The starting design is a 65-residue helical minibinder that lays its first and third helices against a DNA-binding NtrC family response regulator from Acidobacteriaceae.

Target: MPEMIKTGLLLVDDDDDLRETLRLILEHGGFEVLSAGNVNDALKLIGANIFDVLVSDLHVPNDGDGLTVVSGVRHSNPKAVTVIFSAHPEMKAAAAAILAQTDEVFVSHRPS

Starting binder: MNYILIFIVIAELLRLIIPIILDEEDRKEIEKAIEEFMKNGYKSYKEAKKGLKELAKEVKKKLFK

Predicted starting complex, target first:
Amino acid sequence: MPEMIKTGLLLVDDDDDLRETLRLILEHGGFEVLSAGNVNDALKLIGANIFDVLVSDLHVPNDGDGLTVVSGVRHSNPKAVTVIFSAHPEMKAAAAAILAQTDEVFVSHRPS
Amino acid sequence: MNYILIFIVIAELLRLIIPIILDEEDRKEIEKAIEEFMKNGYKSYKEAKKGLKELAKEVKKKLFK
């Protein structure tokens, strides 16, 4: 998928079922989605494509591997929007590490 | 002006695209499911990711049914 007519999205997650389910949802939402199950495959896709959005698990499969993917996407497209997903309640230390390597990290706990 | 916008929970991303892809009845059900996911006190990474997978499957069901 080297030509990105729609918004190009890279999805990185090591859970095959979750990754495929999310890919289908995001494609239905109008994104052109490429996915990878590990850092090496994600970096190959980044080398061959320019992405507008990155959605990555922080743990792929090792803690902090998502930061490597973020760095790669940002190098390739400095304007890319990056989204790190983690539902792990003890990820405050990981969020601090992400903050040290990124411009901005948001954590939402609002019930609305 | 090189932002990276990082969300800890994929549910916030789903909240952004759901008005585009679901009718109002399905959107309200999924928004309620997202709120429940966000409020749940998960004890481990694996439990939280399993919860996210269940939420994603609910969204998929609405899209194709």
């Amino acid at each position: 998928m080297p030509e990105m007519i729609k918004t190009g999205l890279l999805l990185v997650d090591d859970d095959d079922d979750l990754r495929e389910t999310l890919r289908l949802i995001l494609e239905h939402g109008g994104f052109e989605v490429l996915s990878a199950g590990n850092v090496n495959d994600a970096l190959k896709l980044i080398g061959a494509n320019i992405f507008d959005v990155l959605v990555s698990d922080l743990h792929v499969p090792n803690d902090g591997d998502g930061l490597t993917v973020v760095s790669g996407v940002r190098h390739s497209n400095p304007k890319a929007v990056t989204v790190i997903f983690s539902a792990h309640p003890e990820m405050k230390a990981a969020a601090a590490a992400i903050l040290a390597q990124t411009d901005e990290v948001f954590v939402s706990h609002r019930p609305s | 002006m090189n932002y990276i916008l990082i969300f800890i929970v994929i549910a916030e991303l789903l909240r952004l695209i759901i008005p585009i892809i679901l009718d109002e009845e399905d959107r309200k059900e999924i928004e309620k499911a997202i709120e429940e996911f966000m409020k749940n006190g998960y004890k481990s990474y694996k439990e939280a990711k399993k919860g996210l997978k269940e939420l994603a499957k609910e969204v998929k069901k609405k899209l194709f049914k």

Helix 1 covers mostly hydrophobic target residues, including Val83, Ile84 and Phe85. Helix 3 follows the target helix bearing Leu18 and Ile25, while binder Tyr45, Lys49 and Lys53 meet a cluster of target aspartates. All structures and binding effects here are computed predictions, not measurements. Each variant is built on the best design so far, called the reference.

We begin with I10L in helix 1, where isoleucine rests on target Phe85. For predicted binding, the mutation is inconsequential. The pose shifts, but leucine also reaches Phe85, so either side chain seems to serve. Ile10 stays.

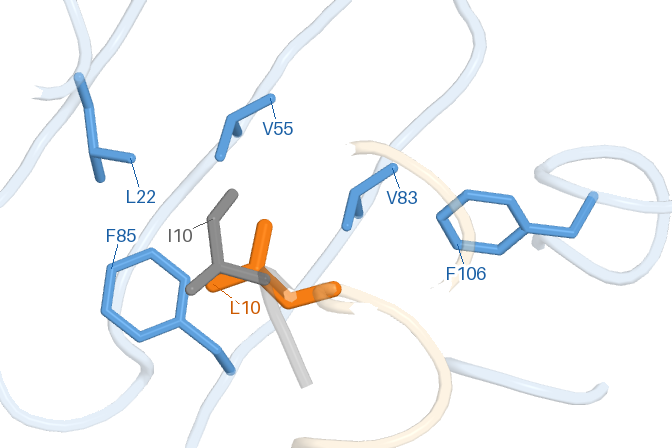
I10L near target Val83 and Phe85, with the old side chain gray, the new one orange and target residues blue. Only one of the repeated predictions is pictured each time, with dashes for its possible hydrogen bonds; only those that persist from model to model count as bonds in the text.

L52V shortens a helix 3 leucine that touches target Leu18. This variant is predicted to lower affinity and is dropped. It cannot be placed reliably on the target; valine's shorter reach and poorer fit to helices are possible causes.

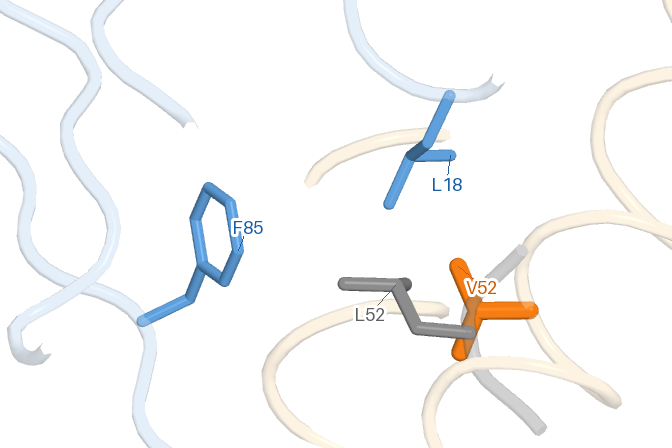
L52V beside target Leu18 and Phe85.

A56R replaces an alanine that grazes target Leu18, Thr21, Leu22 and Ile25. Carrying it, the binder is impaired in modelled binding, so Ala56 stays. No dependable pose emerges, but a long, charged side chain probably suits this largely nonpolar spot poorly.

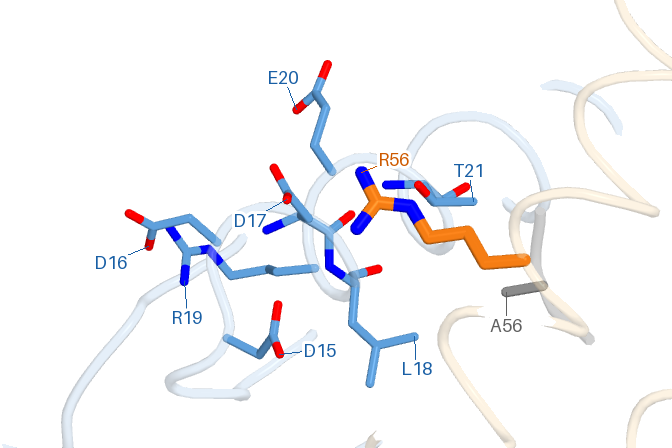
A56R laid onto the earlier pose, near target Asp17, Leu18 and Thr21.

I20R alters a helix 1 position with no lasting target contact. It makes predicted binding stronger and enters the reference. Arginine donates a hydrogen bond to the backbone of target Gly29, at a helix end where carbonyls tend to be exposed. That may help, as may a shift that brings binder Phe7 onto target Phe85.

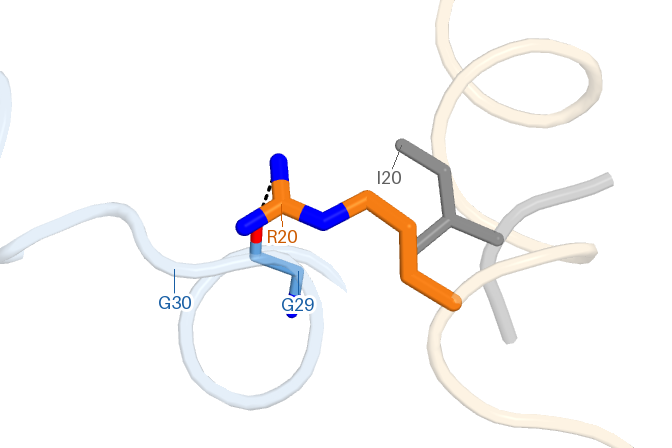
I20R beside target Gly29 and Gly30.

I6G removes a side chain now lying against target Phe85, Ser86 and Ala87. It leaves the modelled hold tighter and is carried forward. Glycine only skims this stretch, while binder Val9 gains target Met91 and binder Leu13 gains target Ile98 and Leu99. Losing bulk may let helix 1 settle differently.

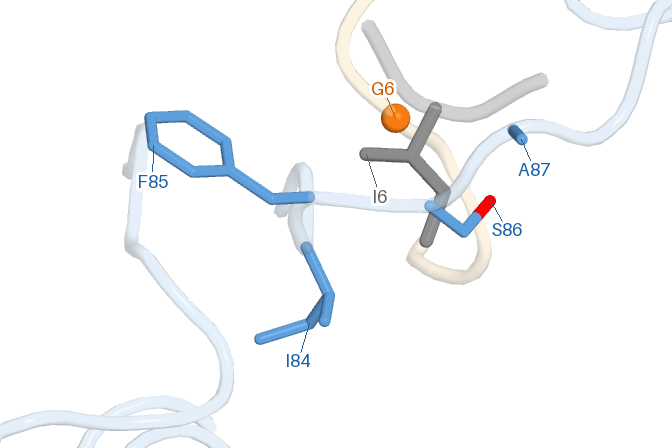
I6G near target Ile84 through Ala87, with the old binder laid onto the new pose.

V9P changes the valine touching target Val83 and Met91. Predicted binding is higher, and this variant becomes the reference. Proline itself makes little contact, but binder Phe7 moves from target Phe85 to Thr82, Ile84 and Ala95. Since proline disrupts helices, the gain may come from reshaping the start of helix 1.

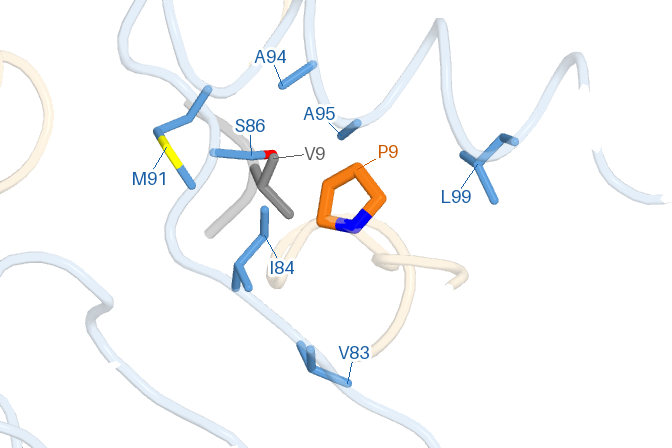
V9P near target Val83, Ile84, Ser86 and Met91.

Y45W replaces a tyrosine that hydrogen-bonds to target Asp57 and leans on His59. The mutation is of no consequence for computed binding, and Tyr45 stays. Tryptophan loses the bond but touches target His59 and Met91, so the new packing may compensate.

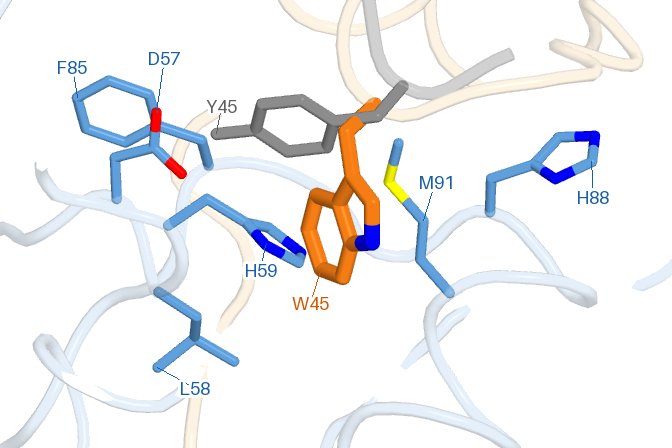
Y45W near target Asp57, His59 and Met91.

M1S, K60L and F64E come together. Binder Met1 has no stable partner, Lys60 lies on target Thr21 and Leu24, and binder Phe64 meets target His28. The variant is predicted to enhance affinity, and all three mutations are kept. Ser1 and Glu64 make no lasting contact, while Leu60 keeps the lysine's partners and plausibly suits them better. In the shifted pose, binder Phe7 returns to target Phe85, and binder Tyr45 gains target Ser86 and Ala87. No single mutation can take the credit.

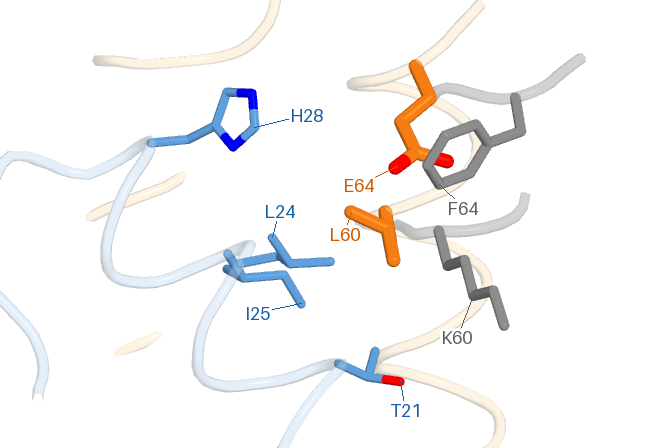
K60L and F64E along target Thr21, Leu24, Ile25 and His28.

R20K replaces an arginine that by now only brushes target Gly29. With lysine, the binder is unchanged in predicted binding, and Arg20 stays. The new contact is just as light, suggesting that arginine's particular head group is not essential here.

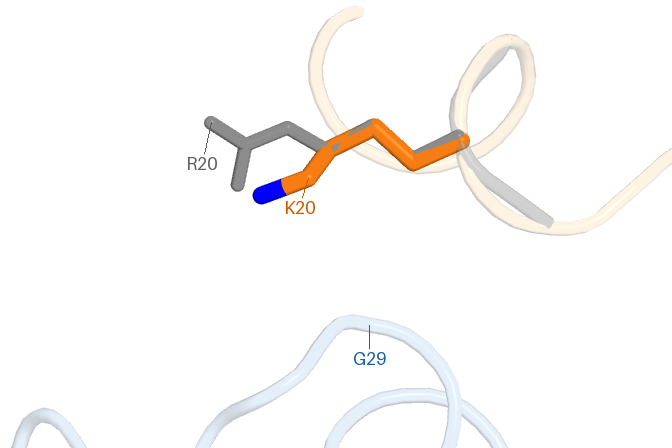
R20K beside target Gly29, with the old binder laid onto the new pose.

Y45W is now tried on the current reference, where tyrosine hydrogen-bonds to target Asp57 and the Phe85 backbone and nestles against Ser86 and Ala87. It makes modelled binding far weaker and is discarded. Tryptophan still bonds to Asp57 but trades the other contacts for target His59 and His88. The tyrosine apparently has a more specific fit than before, so a mutation's effect depends on its background.

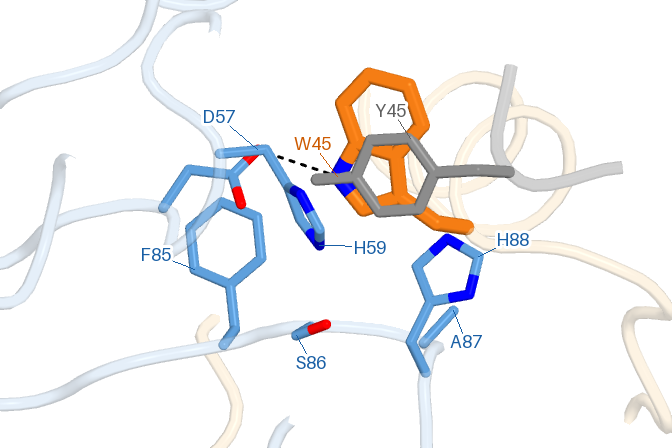
Y45W among target Asp57, His59, Phe85 and His88.

I10L, I21L and Y45W combine that same swap with changes to isoleucines touching target Val83 and Phe85 (Ile10) and His28 (Ile21). They leave the predicted hold looser and are not kept. The leucines retain Phe85 and His28, but Trp45 makes neither of the tyrosine's hydrogen bonds. It is the likeliest cause, given its effect alone.

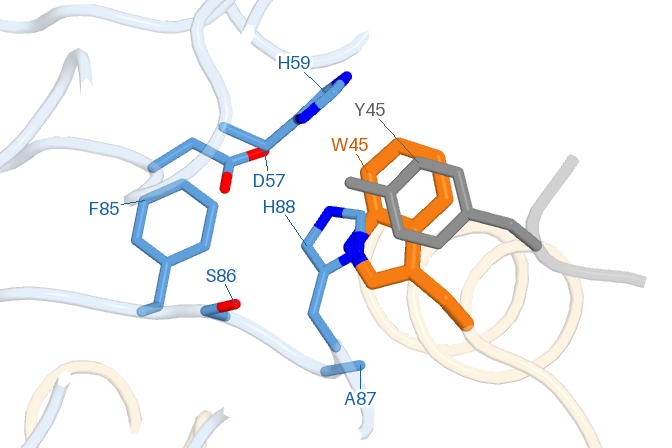
Y45W in the combined variant, near target Asp57, Ser86, Ala87 and His88.

K43A trims a loop lysine with no regular target partner. Computed binding is lower, so Lys43 stays. Alanine makes no contact either, although the pose shifts and binder Lys53 loses its packing against target Asp15. The local contacts do not explain this result.

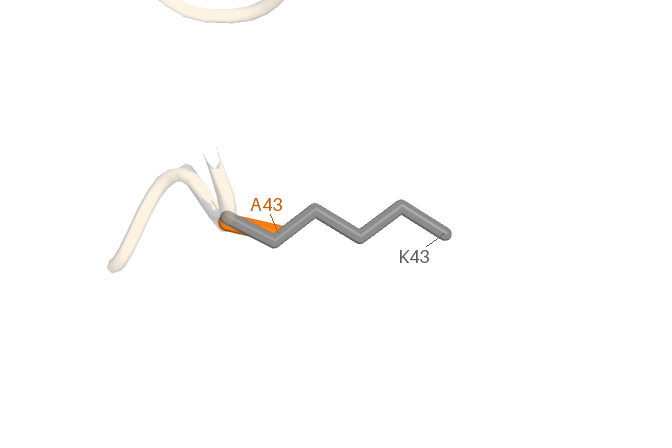
K43A, with the old binder laid onto the new pose and no target residue close enough to draw.

L5I, I21L and V59P alter residues touching target Pro89, His28 and Ile25, respectively. For predicted binding, the set is very harmful and is dropped. Ile5 relocates to target Val81, Thr82, Val83 and Phe106, Leu21 keeps its partner, and Pro59 scarcely reaches its own. Binder Lys57 also loses its salt bridge to target Asp17. Proline may distort helix 3, but the effects cannot be separated.

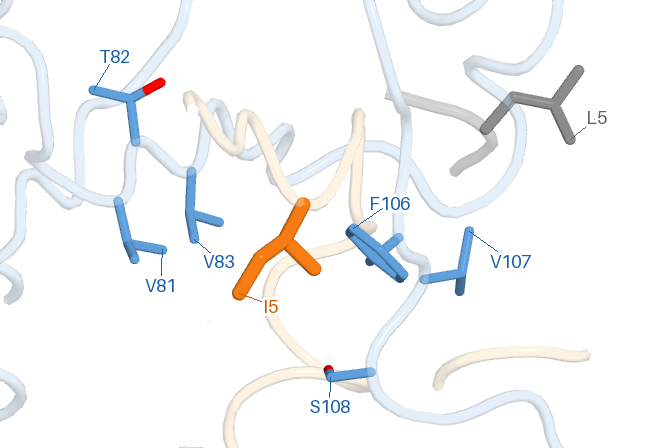
L5I near target Val81, Thr82, Val83 and Phe106, with the old binder laid onto the new pose.

L5V changes only the leucine resting on target Pro89. This variant is predicted to lower affinity sharply, and Leu5 stays. Valine makes only glancing contact with target Thr82 and Phe106, and binder Phe7 leaves target Phe85. Both valine and isoleucine branch near the backbone, so leucine's shape may be what this site needs.

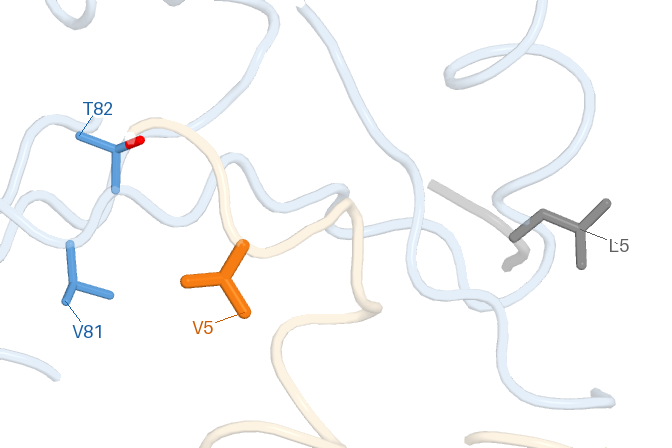
L5V near target Val81 and Thr82, with the old binder laid onto the new pose.

K53G removes a lysine that forms a salt bridge with target Asp15 and touches Asp17 and Leu18. Carrying it, the binder is about unchanged in expected binding, and the reference stands. Glycine merely grazes Leu18. The bridge may be worth little, or new helix 1 contacts with target Ile25 and His28 may offset its loss.

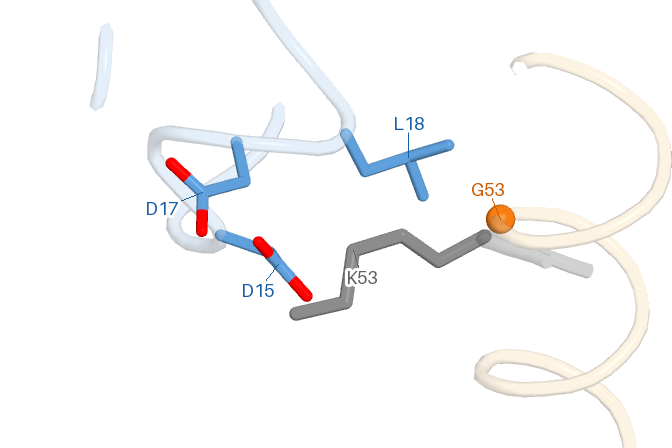
K53G beside target Asp15, Asp17 and Leu18.

L13Y, L16Y and A56L each add bulk. Leu13 touches target Leu26, Leu16 lacks a regular partner, and Ala56 meets target Thr21. The mutations make predicted binding no different and are not adopted. Tyr13 adds target Phe31 and Phe106, Tyr16 reaches target Val107 and Arg110, and Leu56 meets target Leu18, Leu22 and Ile25. Packing lost by binder Tyr45 and Leu52 may cancel these gains.

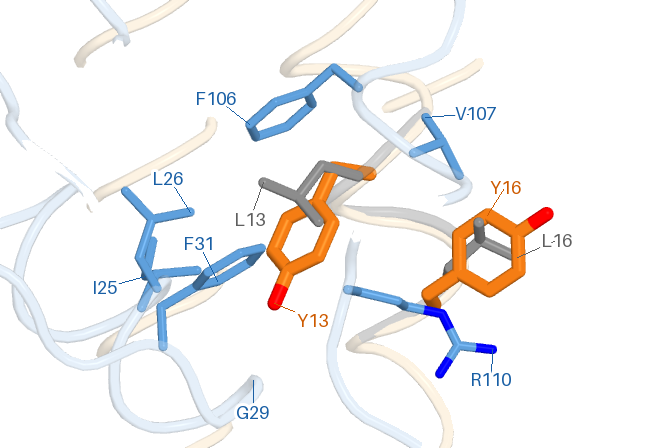
L13Y and L16Y near target Leu26, Phe31, Phe106 and Arg110, with the old binder laid onto the new pose.

The best design overall carries M1S, I6G, V9P, I20R, K60L and F64E. It is predicted to bind far better than the start, with a confidently modelled interface.

Final binder: SNYILGFIPIAELLRLIIPRILDEEDRKEIEKAIEEFMKNGYKSYKEAKKGLKELAKEVLKKLEK

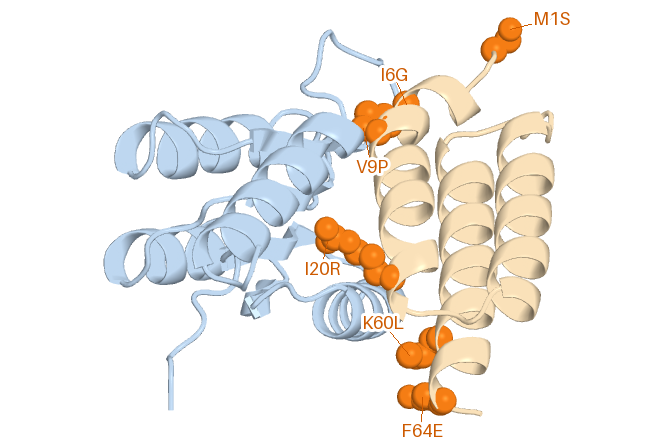
The final complex, with the target pale blue, the binder pale orange and side chains that differ from the start as orange spheres.

For this target, the predictions favor hydrophobic packing beside a polar anchor. On helix 1, that means Leu5 on target Pro89, and Phe7 and an aliphatic residue at position 10 on target Phe85. They also favor glycine at 6, proline at 9 and a long, basic side chain at 20. On helix 3, they favor Tyr45 bonded to target Asp57 and the Phe85 backbone, with Leu52, Val59, Leu60 and Leu63 lining the target helix from Leu18 to His28. Binder Lys49 pairs with target Asp13, Asp14 and Asp57, although its importance is untested, and Lys43 is worth keeping despite its lack of contact. The predictions argue against valine at 5 or 52, arginine at 56, tryptophan at 45 once the tyrosine is closely fitted, and possibly proline within helix 3.